Side-chain changes in a nanobody designed against a PTS EIIA domain

The starting design was a nanobody directed at a PTS EIIA type-2 domain-containing protein.

Target: MTEIKEVIREELIKMELKKRNKREVILELIDLLYEYGVVKDKEKFFEDVWAREQITPTGVGFGVAIPHAKSSAVVSPVVAIGKSSRGVDFEAIDDKPVHLVFLIGVPENARDLHLKILSSLSRRLVHEEFREALMRAKSPHEIVEILSKNIEG

Starting design: QVQLQESGGGLVQAGGSLRLSCTTSGFTSSIPVISWFRQAPGEEREFVGAISIKLGFIYYADSVKGRFTISRDNAKNTFYLQMNSLKTEDTAVYYCAASTGSRIKITRPSDYNYWGQGTQVTVSS

Backbone model:
């Protein structure tokens, strides 16, 4: 799976996260995935994401966090996206609040697909213009459009 | 066994430029970040900048942002600190550092367990 557009959906984008800390933000995004039907067991997926987060925090700096896990609770590869104007304490490596959260989930039989999705997102997220475009987006549709550009290669 | 070796230090006039190198060896996989720190006499080690090995993010302390640039040479396991528009307050011993730890803050020296010997940079007025 090298196509970000195949794992991103408007219904899985929260334009303003309600929670302000790492644990509750991850849970908030998992609730969204559960309501959509791509996560069948909220507690299991949270445990898997949290365990991965404990290995190395995924707050990569520049206001970005990319929590992720391979999990038996995930039906199909997916990314949930949350924006926060107020910022989230995500224990980011640069000690700054996080404003963009990308929660990646893949089924347990997906081998290294979650790492491929992470790598694909990171190649775009290193660019300030890309991050600023996502923060300026006014709707989930605009977020999907920004993420879908330059994916076909 | 991880080893780090800095080179390129020296004496330079204010406004000048200098490039430091950090040559790395003995790394296996799992080194997330290579960082530059500096220490002036009587001061604690101060974060200068870092590069994420896998993800490509580059981080700078506010005091050097816009003047210093971090890059790497993938073929030689070498990391560079290009220092432009140098000021007398940039005078320090510069270190490169790495951690095999899983929970690091890039600005916290105690989170790094591999350090080079340091190279002196002196900026004269």
């Amino acid at each position: 799976m090298t196509e970000i557009k195949e794992v991103i959906r408007e219904e899985l984008i929260k334009m303003e996260l309600k929670k302000r800390n790492k644990r509750e933000v991850i849970l908030e995004l998992i609730d969204l995935l559960y309501e959509y039907g791509v996560v069948k067991d909220k507690e299991k997926f949270f445990e898997d994401v949290w365990a991965r987060e404990q290995i190395t925090p995924t707050g990569v700096g520049f206001g970005v966090a990319i929590p992720h896990a391979k999990s038996s609770a995930v039906v199909s590869p997916v990314v949930a996206i949350g924006k926060s104007s107020r910022g989230v304490d995500f224990e980011a490596i640069d000690d700054k609040p996080v404003h963009l959260v990308f929660l990646i989930g893949v089924p347990e039989n997906a081998r290294d697909l979650h790492l491929k999705i992470l790598s694909s997102l990171s190649r775009r997220l290193v660019h300030e213009e890309f991050r600023e475009a996502l923060m300026r987006a006014k709707s989930p549709h605009e977020i999907v459009e920004i993420l879908s550009k330059n994916i076909e290669g | 066994q991880v080893q780090l070796q800095e080179s390129g230090g020296g004496l330079v006039q204010a406004g000048g430029s200098l490039r430091l190198s950090c040559t790395t060896s003995g790394f296996t996989s799992s080194i997330p970040v290579i960082s530059w720190f500096r220490q002036a006499p009587g001061e604690e080690r101060e974060f200068v900048g870092a590069i994420s090995i896998k993800l490509g993010f580059i981080y700078y302390a506010d005091s050097v942002k816009g003047r210093f640039t971090i890059s790497r040479d993938n073929a030689k396991n070498t990391f560079y600190l290009q220092m432009n528009s140098l000021k007398t307050e940039d005078t320090a011993v510069y270190y490169c550092a790495a951690s095999t730890g899983s929970r690091i803050k890039i600005t916290r020296p105690s989170d790094y367990n591999y350090w080079g010997q340091g190279t002196q940079v002196t900026v004269s007025s």

Residues are numbered sequentially along each chain. In the binder's CDR2 loop, Leu55 rested on target Ser122, Phe57 covered target Val60, Phe62, Leu125 and Val126, and Tyr59 hydrogen-bonded to the target's Val60 backbone. In CDR3, Arg103 and Lys105 formed salt bridges with target Glu91 and Asp95, respectively, while Ile106 paired backbones with target Ile93.

All structures here, and all gains, losses and neutral effects, were estimated by computation rather than measured. Each step mutated the best binder so far, called the working design, and was compared with it.

1. Binder Leu55, which lay against target Ser122, was changed to Ser. The variant was predicted to bind more weakly, so Leu stayed. Ser55 only grazed target Val126, suggesting that a small polar side chain left this surface poorly covered.

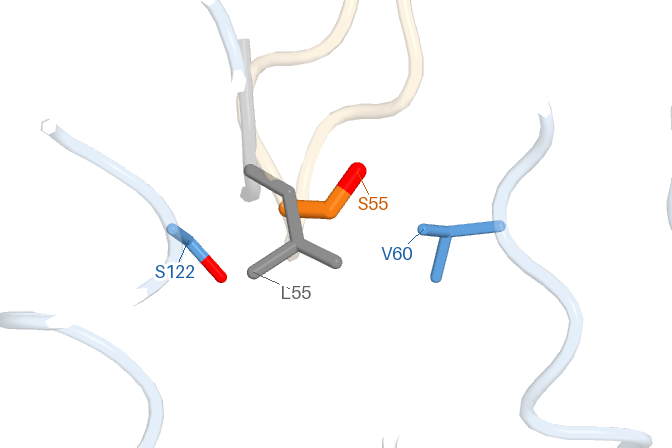
Leu55 to Ser near target Val60 and Ser122, with the old side chain gray, the new one orange and target residues blue. Only one of the repeated predictions is pictured each time, with dashes for its possible hydrogen bonds; the text follows the consensus of the predictions, so the two can differ.

2. This step combined Leu55 to Phe, Arg103 to Asn and Ile104 to Val. On the target, Leu55 had touched Ser122, Arg103 had engaged Gln54, Pro57 and Glu91 near the like-charged Lys22, and Ile104 had brushed Ile93. The variant came out ahead in the prediction and became the working design. Phe55 reached target Thr58, Val60, Ile66 and Leu118, Asn103 had no lasting partner, and Val104 still brushed Ile93. Wider nonpolar packing or relief of charge repulsion may have contributed.

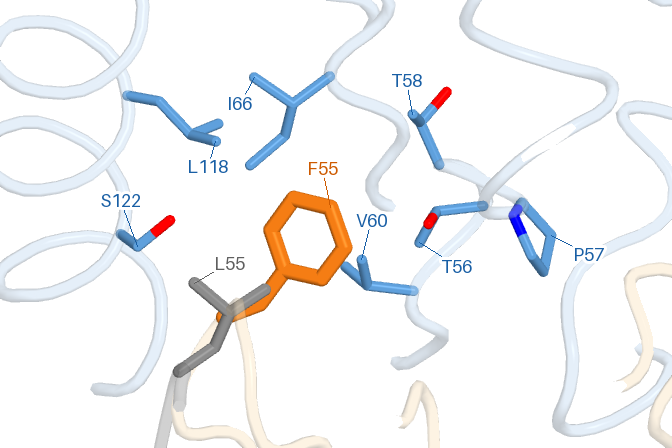
Leu55 to Phe among target Thr58, Val60, Ile66, Leu118 and Ser122.

3. Phe55 to Leu alone replaced the ring lying on target Thr58, Val60, Ile66 and Leu118. This was expected to hurt, and Phe was retained. Leu55 touched target Val60, Leu118 and Ser122 but missed Thr58 and Ile66, so the ring's reach probably mattered in this setting.

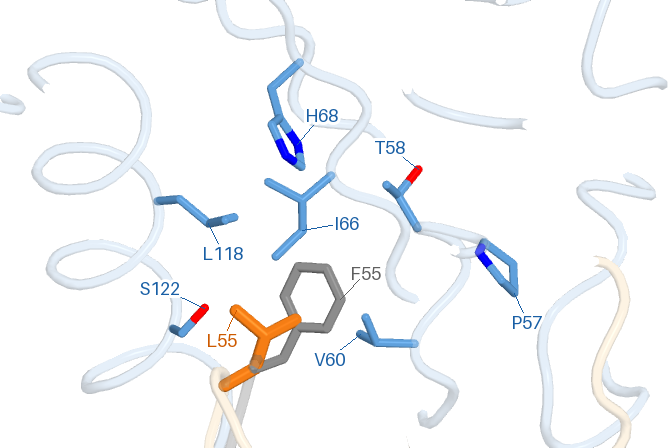
Phe55 to Leu beside target Thr58, Val60, Ile66 and Leu118.

4. Lys54 to Glu, Phe55 to Ile and Lys105 to Phe came together. Lys54 had hydrogen-bonded to target His68 near Arg52, Phe55 had covered the patch around target Ile66, and Lys105 had held target Ala92, Ile93 and Asp95. The variant fell far behind in the prediction and was dropped. It could not be placed reliably on the target, so loss of the Asp95 salt bridge was only one possible cause.

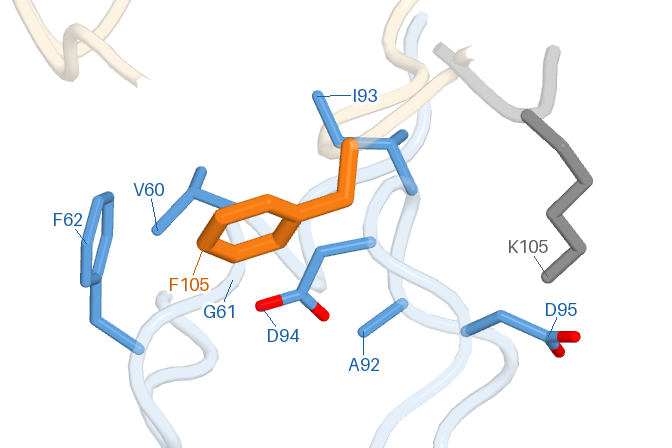
Lys105 to Phe, overlaid on the earlier design's pose, near target Ala92, Ile93 and Asp95.

5. The mutations were Lys54 to Arg, Phe55 to Asn and Phe57 to Tyr. Lys54 had bonded to target His68, and both rings had packed around target Val60. Predicted binding weakened, and none was kept. Arg54 met target Thr56, Asn55 only skimmed Val60, and Tyr57 lost target Leu125. Reduced nonpolar packing apparently outweighed new contacts from binder Asn103 to target Pro57 and binder Arg108 to target Asp95.

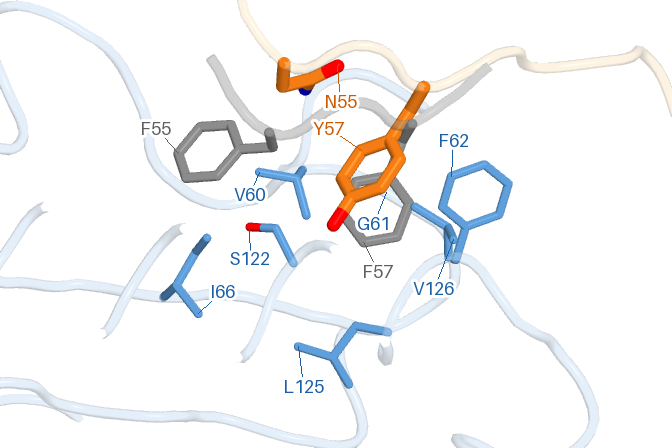
Phe57 to Tyr and Phe55 to Asn near target Val60, Phe62, Leu125 and Val126.

6. Phe55 to Thr put a short, branched side chain where the ring had met target Thr58, Val60, Ile66 and Leu118. The mutation was expected to hurt greatly and was discarded. No dependable binding arrangement emerged. As with Ser, the side chain was probably too small and polar for this patch.

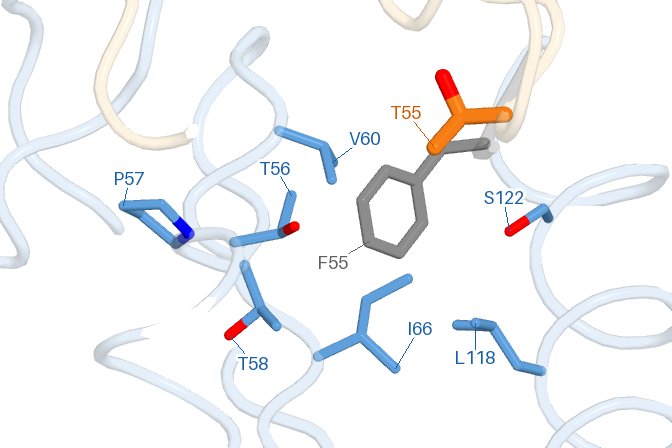
Phe55 to Thr with target Thr58, Val60, Ile66 and Leu118.

7. Phe55 to Asn was joined by Phe57 to Trp and Ile106 to Phe. The original rings had flanked target Val60, while Ile106 had lain along target Ile93 and Asp94. Far weaker binding was predicted, and the working design stood. The modelled complex was too uncertain to interpret, though polarity at 55 or crowding by the larger residues could have contributed.

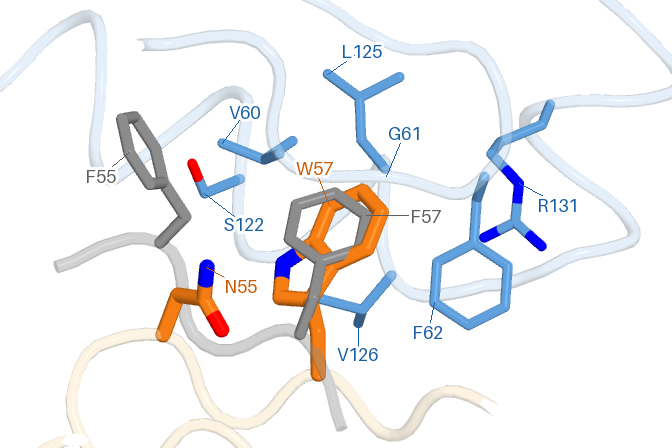
Phe57 to Trp and Phe55 to Asn beside target Val60, Phe62, Leu125 and Val126.

8. Pro32 to Thr altered a CDR1 residue with no stable target contact. The variant came out behind in the prediction, so Pro remained. Thr32 also lacked a partner, and binder Phe55 gained target Thr56. These contacts did not explain the loss; proline may have helped shape the loop.

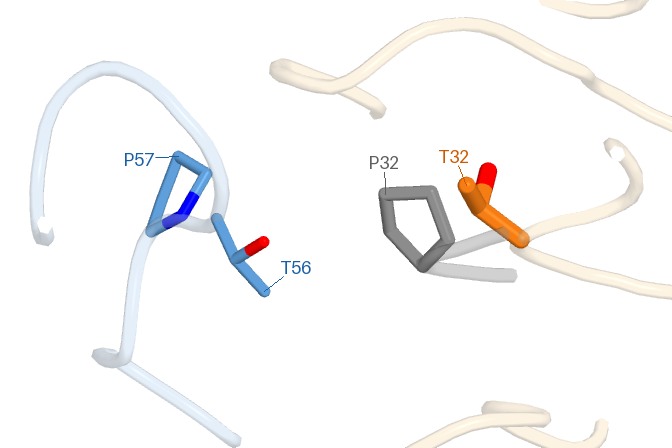
Pro32 to Thr near target Thr56 and Pro57.

9. This step made Lys54 to Pro, Tyr59 to His and Ile106 to Phe. On the target, Lys54 had bonded to His68, Tyr59 had touched Val60, Phe62 and Ile93, and Ile106 had met Ile93 and Asp94. The prediction was about level, and the variant was not adopted. Pro54 grazed target Leu118, while His59 and Phe106 preserved the hydrogen bonds to the target backbone. Those bonds, with new packing on target His68 and Gln54, may explain the tolerance.

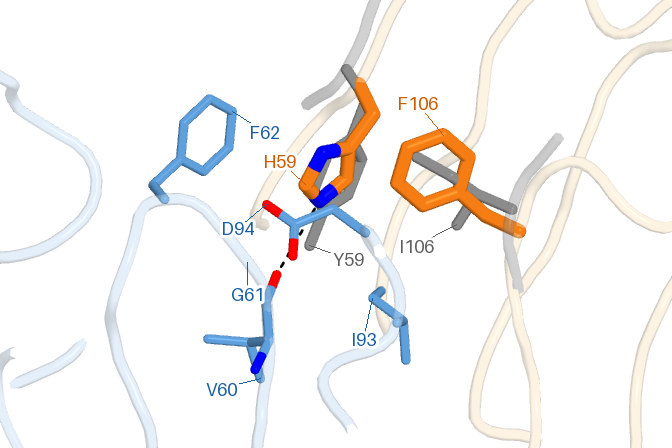
Tyr59 to His and Ile106 to Phe with target Val60, Phe62, Ile93 and Asp94.

10. Val104 to Ile lengthened a binder side chain that scarcely reached target Ile93. The variant was predicted to bind more tightly and became the working design. Ile104 packed against target Pro57 and Ile93, while binder Pro32 and Ser102 gained packing on target Pro57 and Gln54, respectively. The extra carbon seemed to fill a gap and settle the nearby loops.

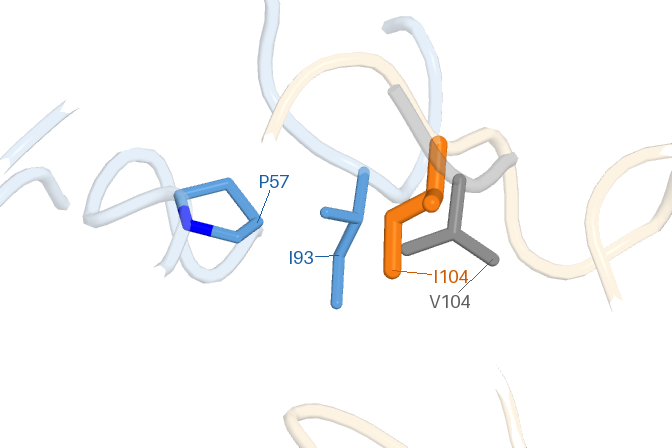
Val104 to Ile beside target Pro57 and Ile93.

11. Gly56 to Pro accompanied Ser102 to Lys and Asn103 to Asp. Gly56 had skimmed target Val126, Ser102 had bonded to the target's Gln54 backbone, and Asn103 had brushed target Glu91. Together they were expected to hurt and were set aside. Pro56 met target Ser122 and Val126, Lys102 still bonded to Gln54, and Asp103 bridged to target Lys22 but sat near the like-charged Glu91. That repulsion, with the loss of binder Ile104's packing and Lys54's hydrogen bond, may have outweighed the gains.

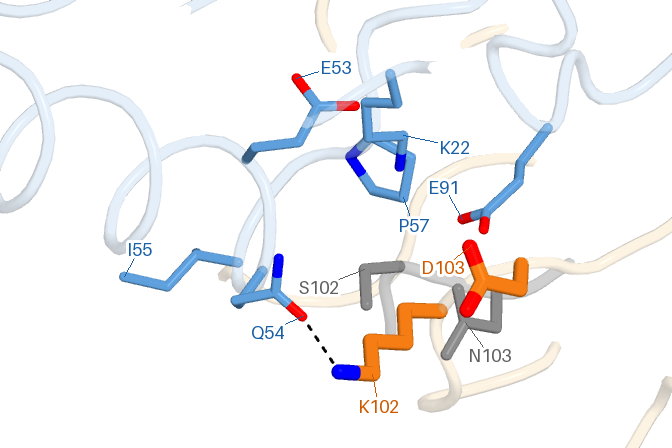
Ser102 to Lys and Asn103 to Asp near target Lys22, Gln54 and Glu91.

12. Ser30 to Arg, Tyr59 to Lys and Ile106 to Arg each added positive charge. Ser30 had lacked a steady partner, Tyr59 had engaged target Val60, Phe62 and Ile93, and Ile106 had paired with Ile93. The prediction put this variant far behind, and it was dropped. Its position on the target was unresolved, but charges plausibly suited that nonpolar surface poorly.

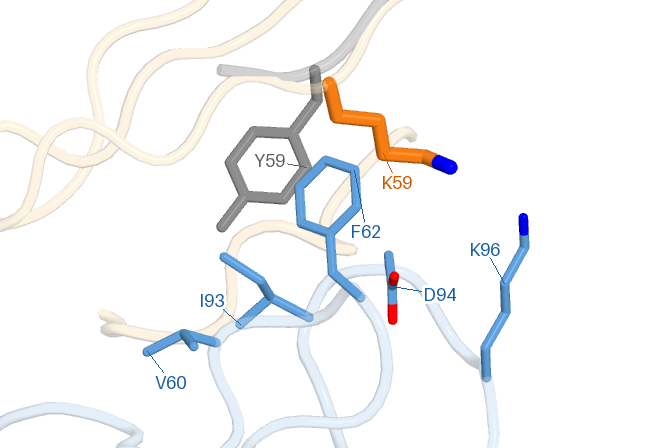
Tyr59 to Lys, overlaid on the earlier design's pose, near target Val60, Phe62 and Ile93.

13. Val33 to Leu, Gly101 to Met and Ser102 to Asn enlarged three binder residues. Val33 had grazed target Ile93, Gly101 had skirted target Ile55 through Pro57, and Ser102 had held target Gln54. The variant was predicted to bind more weakly and was not kept. Asn102 retained the backbone bond, but Leu33 and Met101 found no stable partners, and binder Pro32 and Ile104 lost their packing. The added bulk may have displaced the loops.

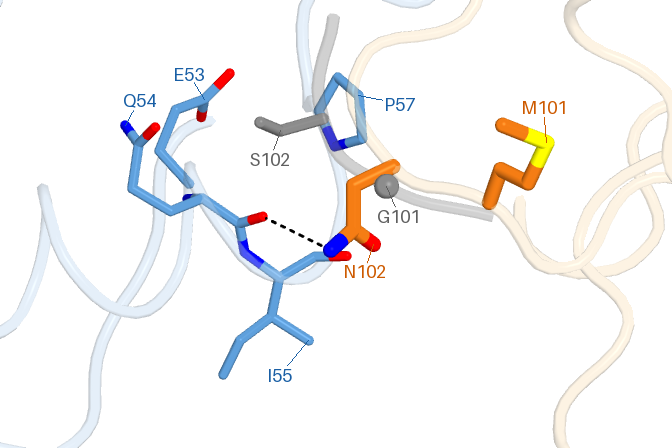
Ser102 to Asn and Gly101 to Met beside target Gln54, Ile55 and Pro57.

14. Phe55 to Leu, Gly56 to Pro and Ile106 to Leu were combined. On the target, Phe55 had covered the Ile66 patch, Gly56 had skimmed Val126, and Ile106 had met Ile93 and Asp94. The set was expected to help and was carried forward. Leu55 kept only target Leu118, but Pro56 packed against target Ser122 and Val126, and binder Phe57 gained Ser122. Leu106 preserved its predecessor's contacts. Better coverage of the target helix perhaps offset the missing ring and a lost bond to target His68, though no mutation could be credited alone.

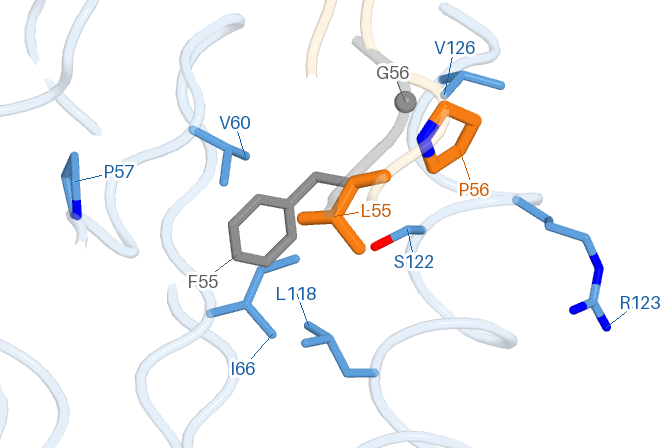
Phe55 to Leu and Gly56 to Pro near target Leu118, Ser122 and Val126.

15. Ser52 to Asn, Ile104 to Ser and Leu106 to Ile followed. Ser52 had made no lasting contact, whereas the other two had packed against target Ile93. Predicted binding was essentially unchanged, and the working design stood. Asn52 remained unengaged, Ile106 kept the backbone bond, and Ser104 only brushed Ile93. Binder Pro32 and Val33 now packed there, possibly compensating.

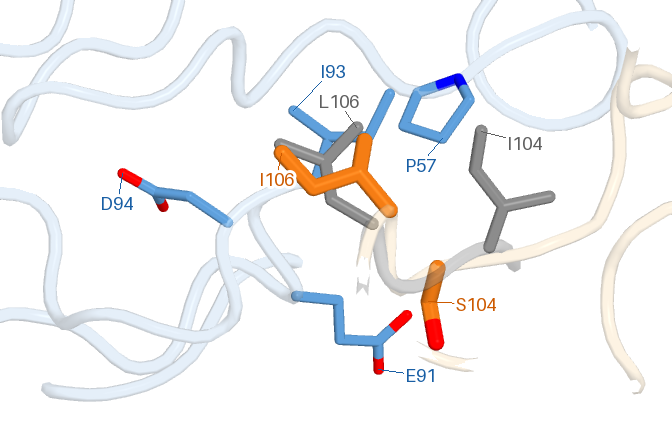
Leu106 to Ile and Ile104 to Ser with target Pro57, Ile93 and Asp94.

16. This step made Ser29 to Gln, Gly101 to Tyr and Asn103 to His. Ser29 had lacked a stable partner, Gly101 had skirted target Ile55 through Pro57, and Asn103 had brushed target Glu91. The variant came out behind in the prediction and was discarded. His103 reached target Gln54 and Pro57, but Gln29 and Tyr101 held nothing steadily, and binder Ser102 lost its packing on Gln54. Bulk at 101 may again have disturbed the loop.

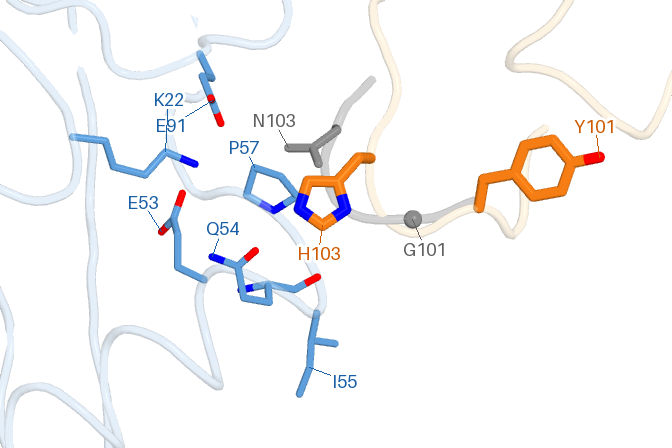
Asn103 to His and Gly101 to Tyr near target Gln54, Pro57 and Glu91.

The best design overall came from step 14 and was predicted to bind far more tightly than the start. Its net mutations were Gly56 to Pro, Arg103 to Asn and Ile106 to Leu.

Final design: QVQLQESGGGLVQAGGSLRLSCTTSGFTSSIPVISWFRQAPGEEREFVGAISIKLPFIYYADSVKGRFTISRDNAKNTFYLQMNSLKTEDTAVYYCAASTGSNIKLTRPSDYNYWGQGTQVTVSS

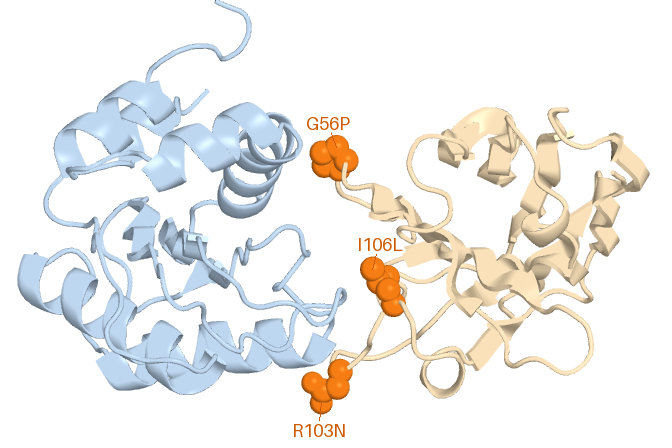
The whole final complex, with the target pale blue, the binder pale orange and side chains differing from the start as orange spheres.

The predictions favored a nonpolar CDR2 face over target Val60, Phe62 and the helical residues from Leu118 to Val126. Binder Phe57 lay at its centre. At binder position 55, Phe beat Leu in isolation, but Leu served alongside Pro56 and Leu106. Position 59 suited a ring able to hydrogen-bond to the target's Val60 backbone: Tyr, or His in one combination.

In CDR3, the favored arrangement placed Ser102 on target Gln54, Lys105 by target Asp95, and a hydrophobic residue at 106 pairing backbones with target Ile93. The best design had neutral Asn at 103. Ile beat Val at 104, although Ser was tolerated with other changes. The predictions argued against small polar residues at 55 and against Thr in place of binder Pro32. Less certainly, because those mutations came in groups, they also disfavored bulk at 101, positive charges at 59 and 106, and the loss of Lys105.